Q: What chemical problem does this site pose for a binder?

A: The target, a DUF402 domain-containing protein from Actinomycetes, sets aromatic and aliphatic side chains among acids and arginines. A binder has to cover the greasy parts while giving nearby polar groups suitable partners. All structures and binding outcomes here are computed from models, not measured.

Q: The binder is a nanobody, and both chains are numbered sequentially, with no antibody scheme.

The target is: MTSDEPVTALPCDERVSILHNGRLRAASIRRGDVVAYDWGFHQDGAEHVQRTFVLLDEGLQVNQPVLFPPEQRGWWYRDLLTLAWDGADRRLLRTQDLWLDVIVGPPDHPYRLLDLDDYADAPADGRLSPDRAAEGLRRMQRFLDRRLNRRHDTTRSRPEFPPPLVEELRTAELPRDRRLLD

The starting binder is: EVQLVESGGGLVRAGGSLRLSCAASLRIFRSLSSSVGWFRQDPGKEREFVAAITMLFGTTSYPDSVKGRFTISKDNARNAVYLQMNNLKPEDTAVYYCAVGGFLGFEPEDIRYWGQGTQVTVSS

Folding the sequences together gives this model.
């Protein structure tokens, strides 16, 4: 599914910054309703880069975790988020994890909701307000219906997930100039 | 409220072994989207990553300084995470903190909950 060559930036691409759970991720491109960003971490004696895609209209992000075991390589991980633009110019997007996750494997493998029982306890634990918890469930239902619960006839494909724009941005060249973080 | 309780620290001679335990309140270890691990800290220094395990797939990670000597594991029946430390060296002396972070990345800024710490002292 990946191209060996970088995808050329489109005229509608915008430079934005992501503040995810309080951490700045300035190397980002917005294309339509998707923001793609890279972030790095050090683990097992090596530097890793994880590309992540925020679906702005759906209030979630997806990625293919680089440290998934070999059996799950290429599988997708979806986080639910709160989103808020900082300022009218829409140059900084603040995101925060809402603790409701999905693992999406190949088309012939069932997807897996994670931690739904823990999510049910989150309001009582003070981790989420009741209103925010309810909104998370509504967005989960919409995501499932739009992306995963669609009928797949005899094909071995899942045409609704990932969204086509996410596939385009998987191989896009993102800005790496650290001066944009300032 | 979430609390992390470390145990198993103490004094040991170089070359010896210790096993640290981290027990959590009920909900932490049911969260498959979490990672649990250990950091250590000498007085006046930054906290150093020691080990992590993902709850979903049990994937472990270690820095080179402890790889091969330390093993992190989980016990779902006891709601606990363990750090087995073998062939201990004086430079392993530190306060060891249990930590809970998110699904990807185990950096200090990703940590949601910190334990109180347990002292490990390795004598020559």

Each mutant is compared with the parent sequence, the best so far. If the parent sequence acquires T60I and D110L, which way does binding move?

A: Probably nowhere; the prediction stays flat. In the binder's CDR3, Leu110 gives up a salt bridge to target Arg23 and only grazes Trp39, so that bridge appears dispensable. Position 60 in CDR2 skims target Asp44 either way. Neither swap is kept.

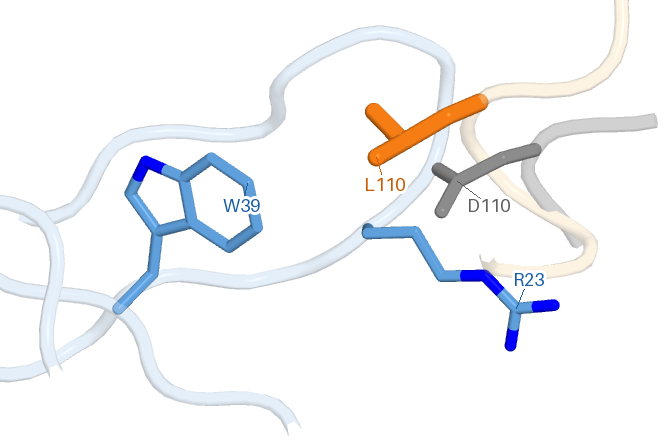
D110L is shown near target Arg23 and Trp39, with the old side chain gray, the new one orange and target residues blue. Dashes in these pictures mark polar contacts in a single prediction; the text counts only contacts that most of the models share.

Q: Would a T59D, F106L mutant lose grip on the target?

A: Yes, its predicted grip loosens, and it is dropped. Beforehand, binder Thr59 in CDR2 brushes target Leu67 and Pro69, and Phe106 in CDR3 has no steady partner. An acid may suit that greasy spot poorly, but the mutant cannot be placed reliably, so the cause is uncertain.

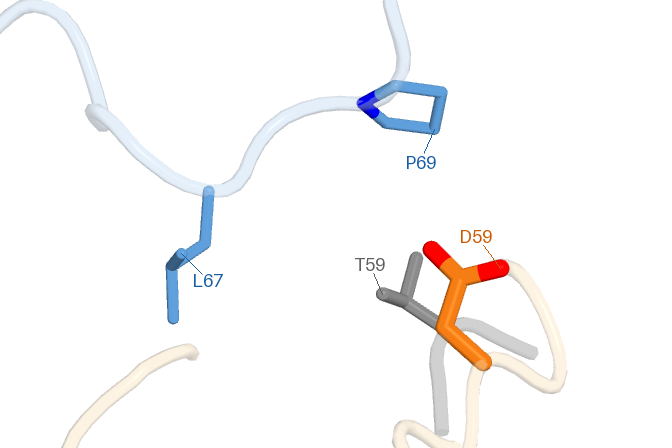
T59D is shown with target Leu67 and Pro69.

Q: Is F57Y with F106Y better, worse or the same?

A: About the same, as modelled. Binder Tyr57 in CDR2 keeps the ring's packing on target Phe68, Pro69 and Gln72, and its hydroxyl hydrogen-bonds to Gln72. Binder Tyr106 reaches target Gln43, while binder Leu56 loses target Ile103. The parent sequence stays.

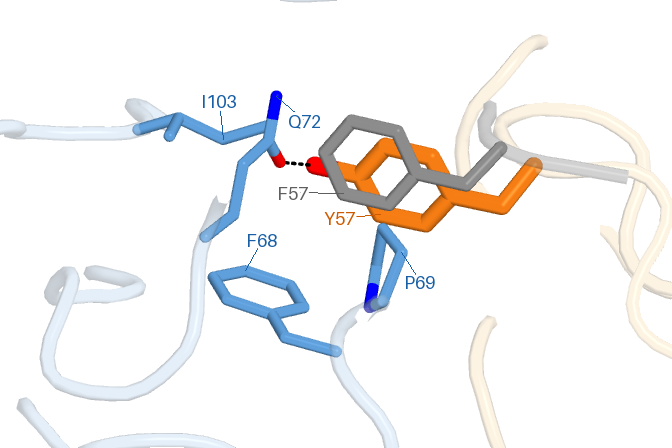
F57Y is shown with target Phe68, Pro69, Gln72 and Ile103.

Q: Would you expect R27N and L32D, both in CDR1, to loosen the hold?

A: No, the predicted hold barely changes. Binder Asn27 loses a salt bridge to target Asp125 but escapes the like charge of Arg127. Binder Asp32 stops packing on target Leu114 and puts an acid beside Asp115, yet keeps its backbone hydrogen bond there, which may explain the tolerance. Neither is adopted.

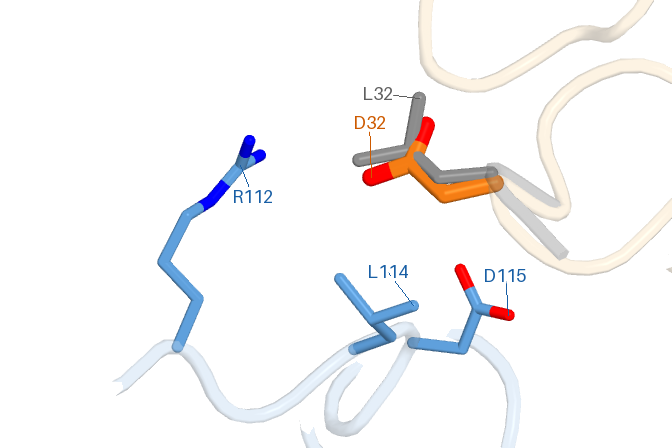
L32D is shown with target Arg112, Leu114 and Asp115.

Q: Is binding better after F103L and F106Y, or not?

A: Not better; it is computed to be about level. In CDR3, binder Leu103 loses target Pro65 but still covers Phe68 and Tyr77, suggesting that a sizeable aliphatic group can replace the ring. Binder Tyr106 again meets target Gln43. The parent sequence stands.

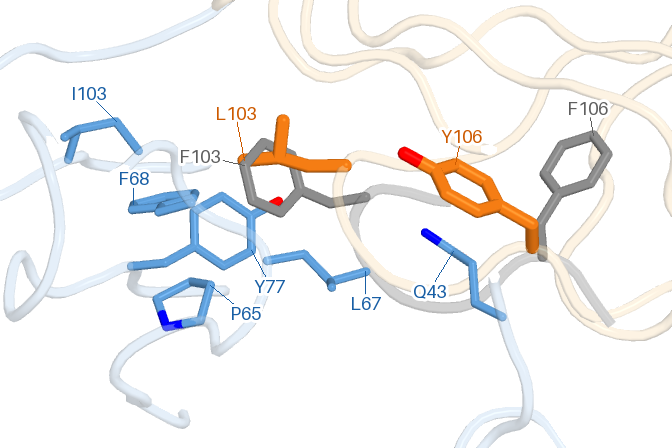
F103L and F106Y are shown with target Gln43, Pro65, Leu67, Phe68, Tyr77 and Ile103.

Q: Suppose the parent sequence takes S61G and E107R. Where does binding go?

A: Most likely it stays put. In CDR2, binder Gly61 forfeits serine's hydrogen bond and packing with target Gln43. In CDR3, Glu107 only skims the target, whereas Arg107 packs on its Phe41 and bonds to its Gly40 backbone, close to the like charges of Arg23 and Arg25. Gains and costs may cancel, and neither swap stays.

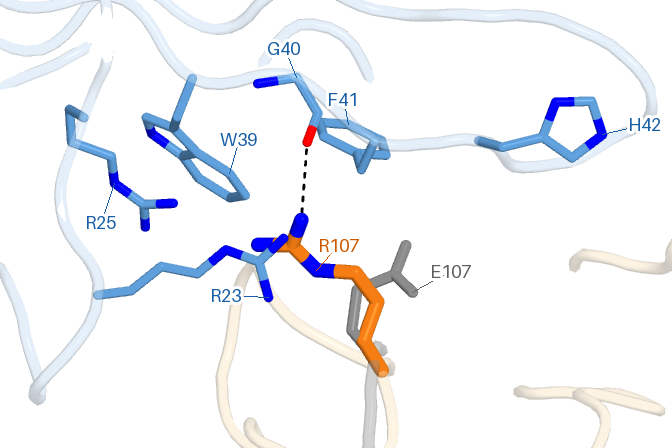
E107R is shown with target Arg23, Arg25, Trp39, Gly40, Phe41 and His42.

Q: Would the binder lose grip with F57Y and E109A?

A: No, its modelled grip tightens. Binder Tyr57 again adds the bond to target Gln72. In CDR3, Ala109 packs on target Arg23 as glutamate does, and binder Glu107 now forms a salt bridge there. Binder Val2 and Leu26 also gain packing on target Arg127 and Asp125, respectively. Since F57Y with F106Y comes out level, tyrosine cannot take sole credit. This mutant becomes the parent sequence.

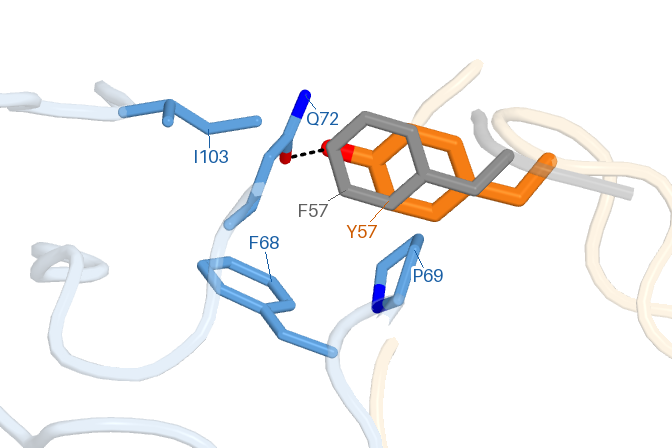
F57Y is shown beside target Phe68, Pro69, Gln72 and Ile103.

Q: How does S33M with Y113L compare: better, worse or the same?

A: Worse, by prediction. In CDR1, binder Met33 adds packing on target Tyr77 and Leu114 but loses serine's side-chain hydrogen bond to Asp115. A small hydroxyl plausibly suits these acidic surroundings better, though binder Leu113 in CDR3 also loses a faint touch on target Arg127. Both are discarded.

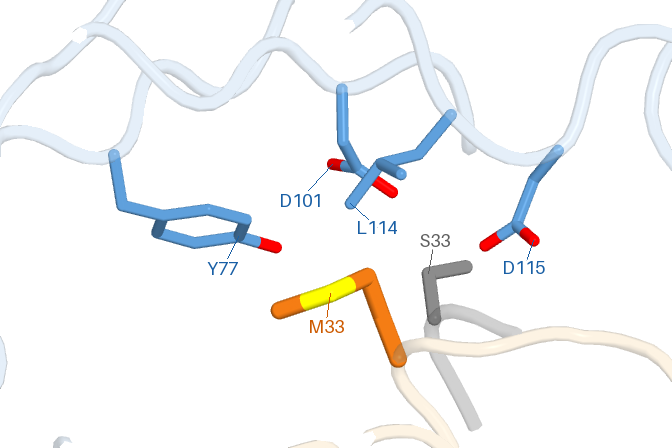
S33M is shown with target Tyr77, Asp101, Leu114 and Asp115.

Q: Should L32W and E107L loosen the binder's hold?

A: Yes, the predicted hold is far weaker, with no dependable pose. In the parent sequence, binder Leu32 bonds through its backbone to target Asp115, and Glu107 pairs with target Arg23. Leucine cannot make that salt bridge, and tryptophan may crowd CDR1, but both explanations are conjecture. The mutant is dropped.

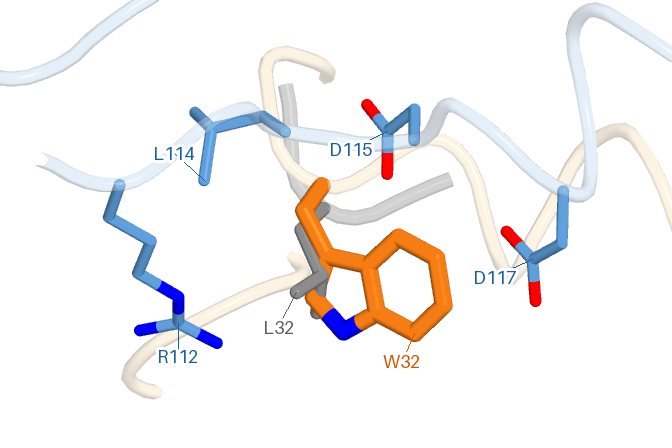
L32W is laid onto the parent sequence's pose, with target Arg112, Leu114, Asp115 and Asp117.

Q: Does binding improve after S31Q and S61L, or not?

A: It improves in the model. In CDR1, the longer Gln31 trades serine's bond to target Asp115 for one to Asp118, and packs on Trp99. Binder Leu61 keeps target Gln43 and extends to greasy Leu67. Binder Lys67 gains a salt bridge to target Asp44, while binder Arg30 loses one to Asp117. Extra reach may help at either position, and both swaps enter the parent sequence.

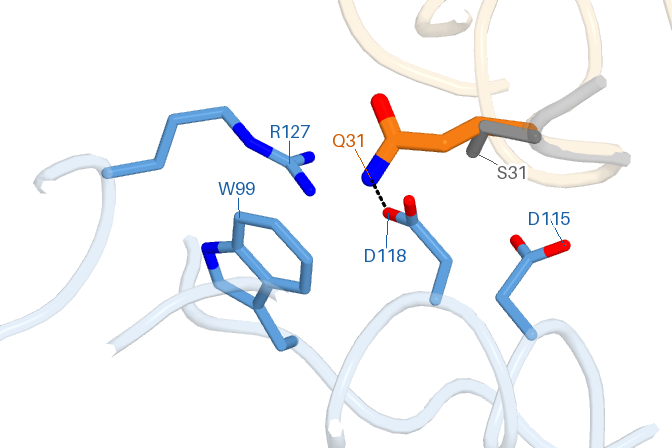
S31Q is shown with target Trp99, Asp115, Asp118 and Arg127.

Q: With L61V and F103P added, which direction does binding take?

A: Downward, most likely. Binder Val61 keeps leucine's partners and adds target Phe41, but Pro103 retains only target Tyr77, losing Pro65 and Phe68. Its neighbour Leu104 also leaves target Trp39. Proline is the likelier culprit, being short and restricting the loop's backbone. Neither swap is retained.

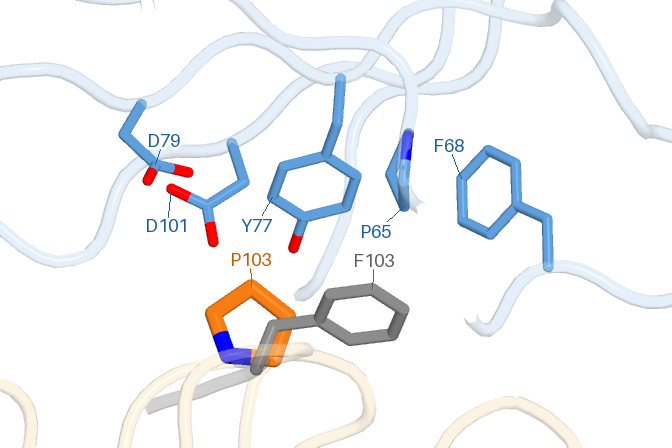
F103P is shown with target Pro65, Phe68, Tyr77, Asp79 and Asp101.

Q: Would a Y57F, A109Y mutant lose grip?

A: Yes, it is predicted to slacken. Binder Phe57 packs as before but cannot hydrogen-bond to target Gln72, while Tyr109 presses on target Arg23, which alanine only grazes in this parent sequence. Binder Val2 and Leu26 also lose their packing around target Arg127. The hydroxyl may matter, but so may bulk at 109. The parent sequence is unchanged.

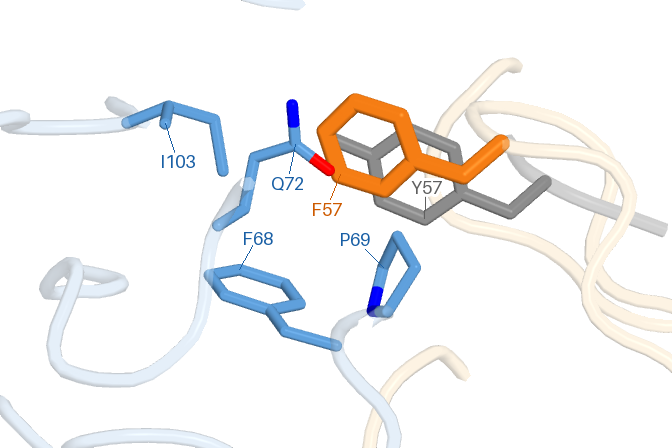
Y57F is shown with target Phe68, Pro69, Gln72 and Ile103.

Q: Is I28D with L32R better, worse or the same for binding?

A: Far worse, as computed. Binder Arg32 forms salt bridges with target Asp115 and Asp117, but sits near the target's positive Arg112. Also in CDR1, Asp28 loses isoleucine's packing on target Arg127, and binder Val2 and Leu26 let go too. The new bridges seemingly cannot cover those costs, and the mutant is set aside.

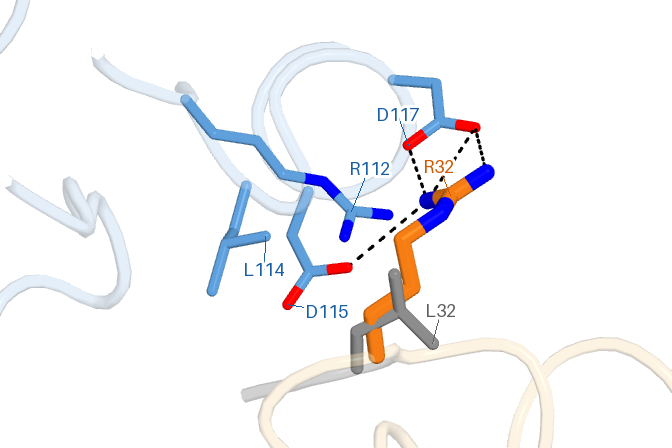
L32R is shown with target Arg112, Leu114, Asp115 and Asp117.

Q: Do you expect F103R and Y113E to loosen the hold?

A: Yes, the modelled hold loosens. Binder Arg103 keeps target Tyr77 and gains a salt bridge to Asp79, but abandons Pro65 and Phe68. Binder Glu113 finds no steady partner, and packing by binder Val2 and Leu26 disappears. A charge looks a poor substitute for greasy cover at 103, though the swaps are not separated. Neither is kept.

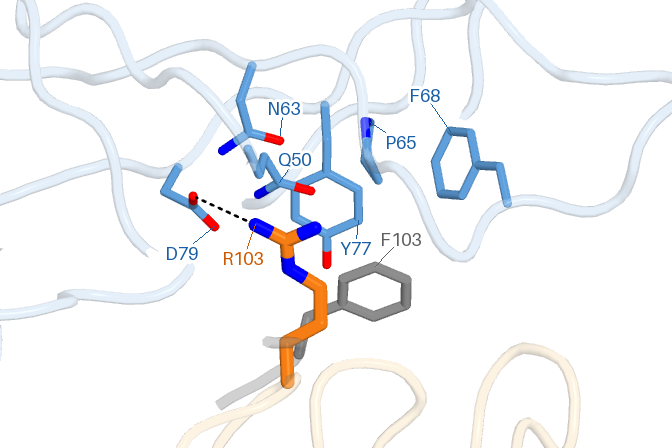
F103R is shown with target Gln50, Asn63, Pro65, Phe68, Tyr77 and Asp79.

Q: Is binding better after I28E and L32R, or not?

A: It is predicted to be worse, though less severely than with I28D. Binder Arg32 makes the same salt bridges beside the same like charge. Glu28, like aspartate, fails to pair with target Arg127, and the surrounding packing is lost again. The contacts do not clearly explain the milder drop. The parent sequence remains.

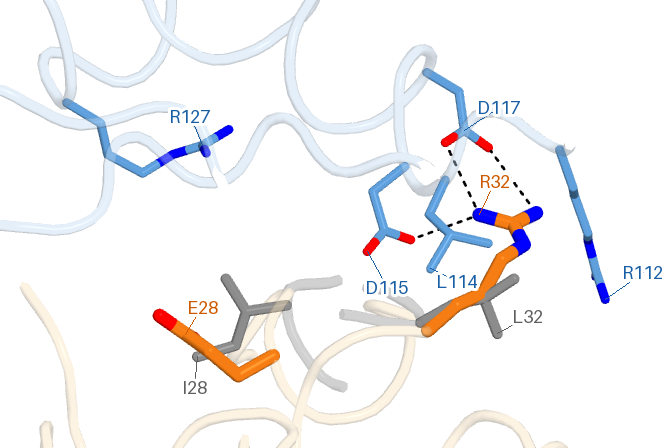
L32R and I28E are shown with target Arg112, Leu114, Asp115, Asp117 and Arg127.

Q: If the parent sequence acquires G105S and E107I in CDR3, which way does binding move?

A: Upward, most likely. The pose shifts, and binder Ile107 trades the salt bridge to target Arg23 for packing on Phe41, a natural partner for a hydrophobic side chain. Binder residue 105 goes from grazing target Trp39 to grazing Phe41, Gln43 and Leu67. Binder Leu104 gains a backbone bond to target Gln43, and Ser33 bonds to target Asp101. The gain may come from the whole rearrangement, and both swaps join the parent sequence.

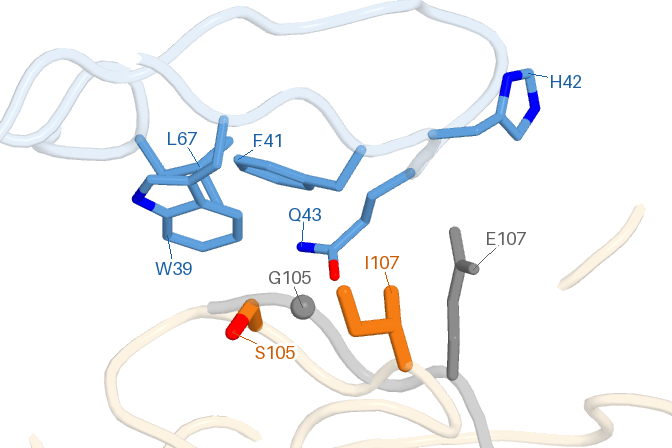
E107I and G105S are shown with target Trp39, Phe41, His42, Gln43 and Leu67, the old binder laid onto the new pose.

Q: Would Y57V with L104Y cost the binder grip?

A: Yes, its predicted grip loosens greatly. Binder Val57 keeps only target Pro69, losing Phe68 and Gln72. In CDR3, Tyr104 packs on target Trp39, Pro65 and Tyr77 and bonds to Asn63 and Asp79, but gives up Leu67, Phe68 and the Gln43 backbone bond. Both swaps withdraw from target Phe68, a plausible cause, and both are discarded.

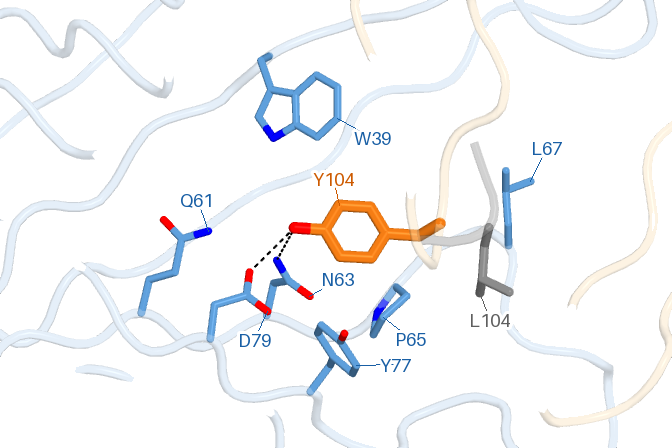
L104Y is shown with target Trp39, Gln61, Asn63, Pro65, Leu67, Tyr77 and Asp79.

Q: Which design comes out best overall?

A: The one carrying S31Q, F57Y, S61L, G105S, E107I and E109A. It is predicted to bind far better than the start, with moderate confidence in its interface.

Its sequence is: EVQLVESGGGLVRAGGSLRLSCAASLRIFRQLSSSVGWFRQDPGKEREFVAAITMLYGTTLYPDSVKGRFTISKDNARNAVYLQMNNLKPEDTAVYYCAVGGFLSFIPADIRYWGQGTQVTVSS

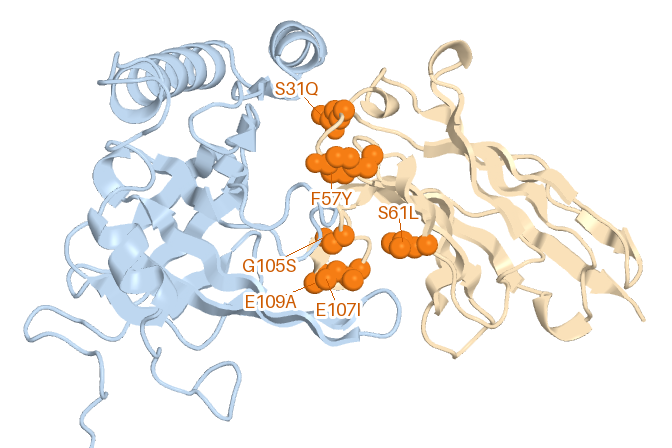
The final complex shows the target pale blue, the binder pale orange and the side chains that differ from the start as orange spheres.

Q: What does this target want from a binder?

A: The swaps come in pairs, so single-position preferences are inferences. The predictions favor covering the target's Phe68 region with an aromatic at binder 57, perhaps best tyrosine for its bond to Gln72, phenylalanine or leucine at 103, and leucine at 104. They also favor leucine at 61 against target Gln43, isoleucine at 107 on Phe41 alongside Ser105, and alanine at 109 near Arg23.

On the target's acidic side, they favor binder Ser33 bonding to Asp101 and Asp115, Gln31 reaching Asp118, and the backbone of residue 32 holding Asp115. Nonpolar residues at binder 2, 26 and 28 appear to suit the area around target Arg127.

They disfavor mutants with proline or arginine at binder 103, valine at 57 with tyrosine at 104, methionine at 33, tryptophan or arginine at 32, or acids at 28 or 59. Above all, they discourage giving up hydrophobic packing just to add a salt bridge.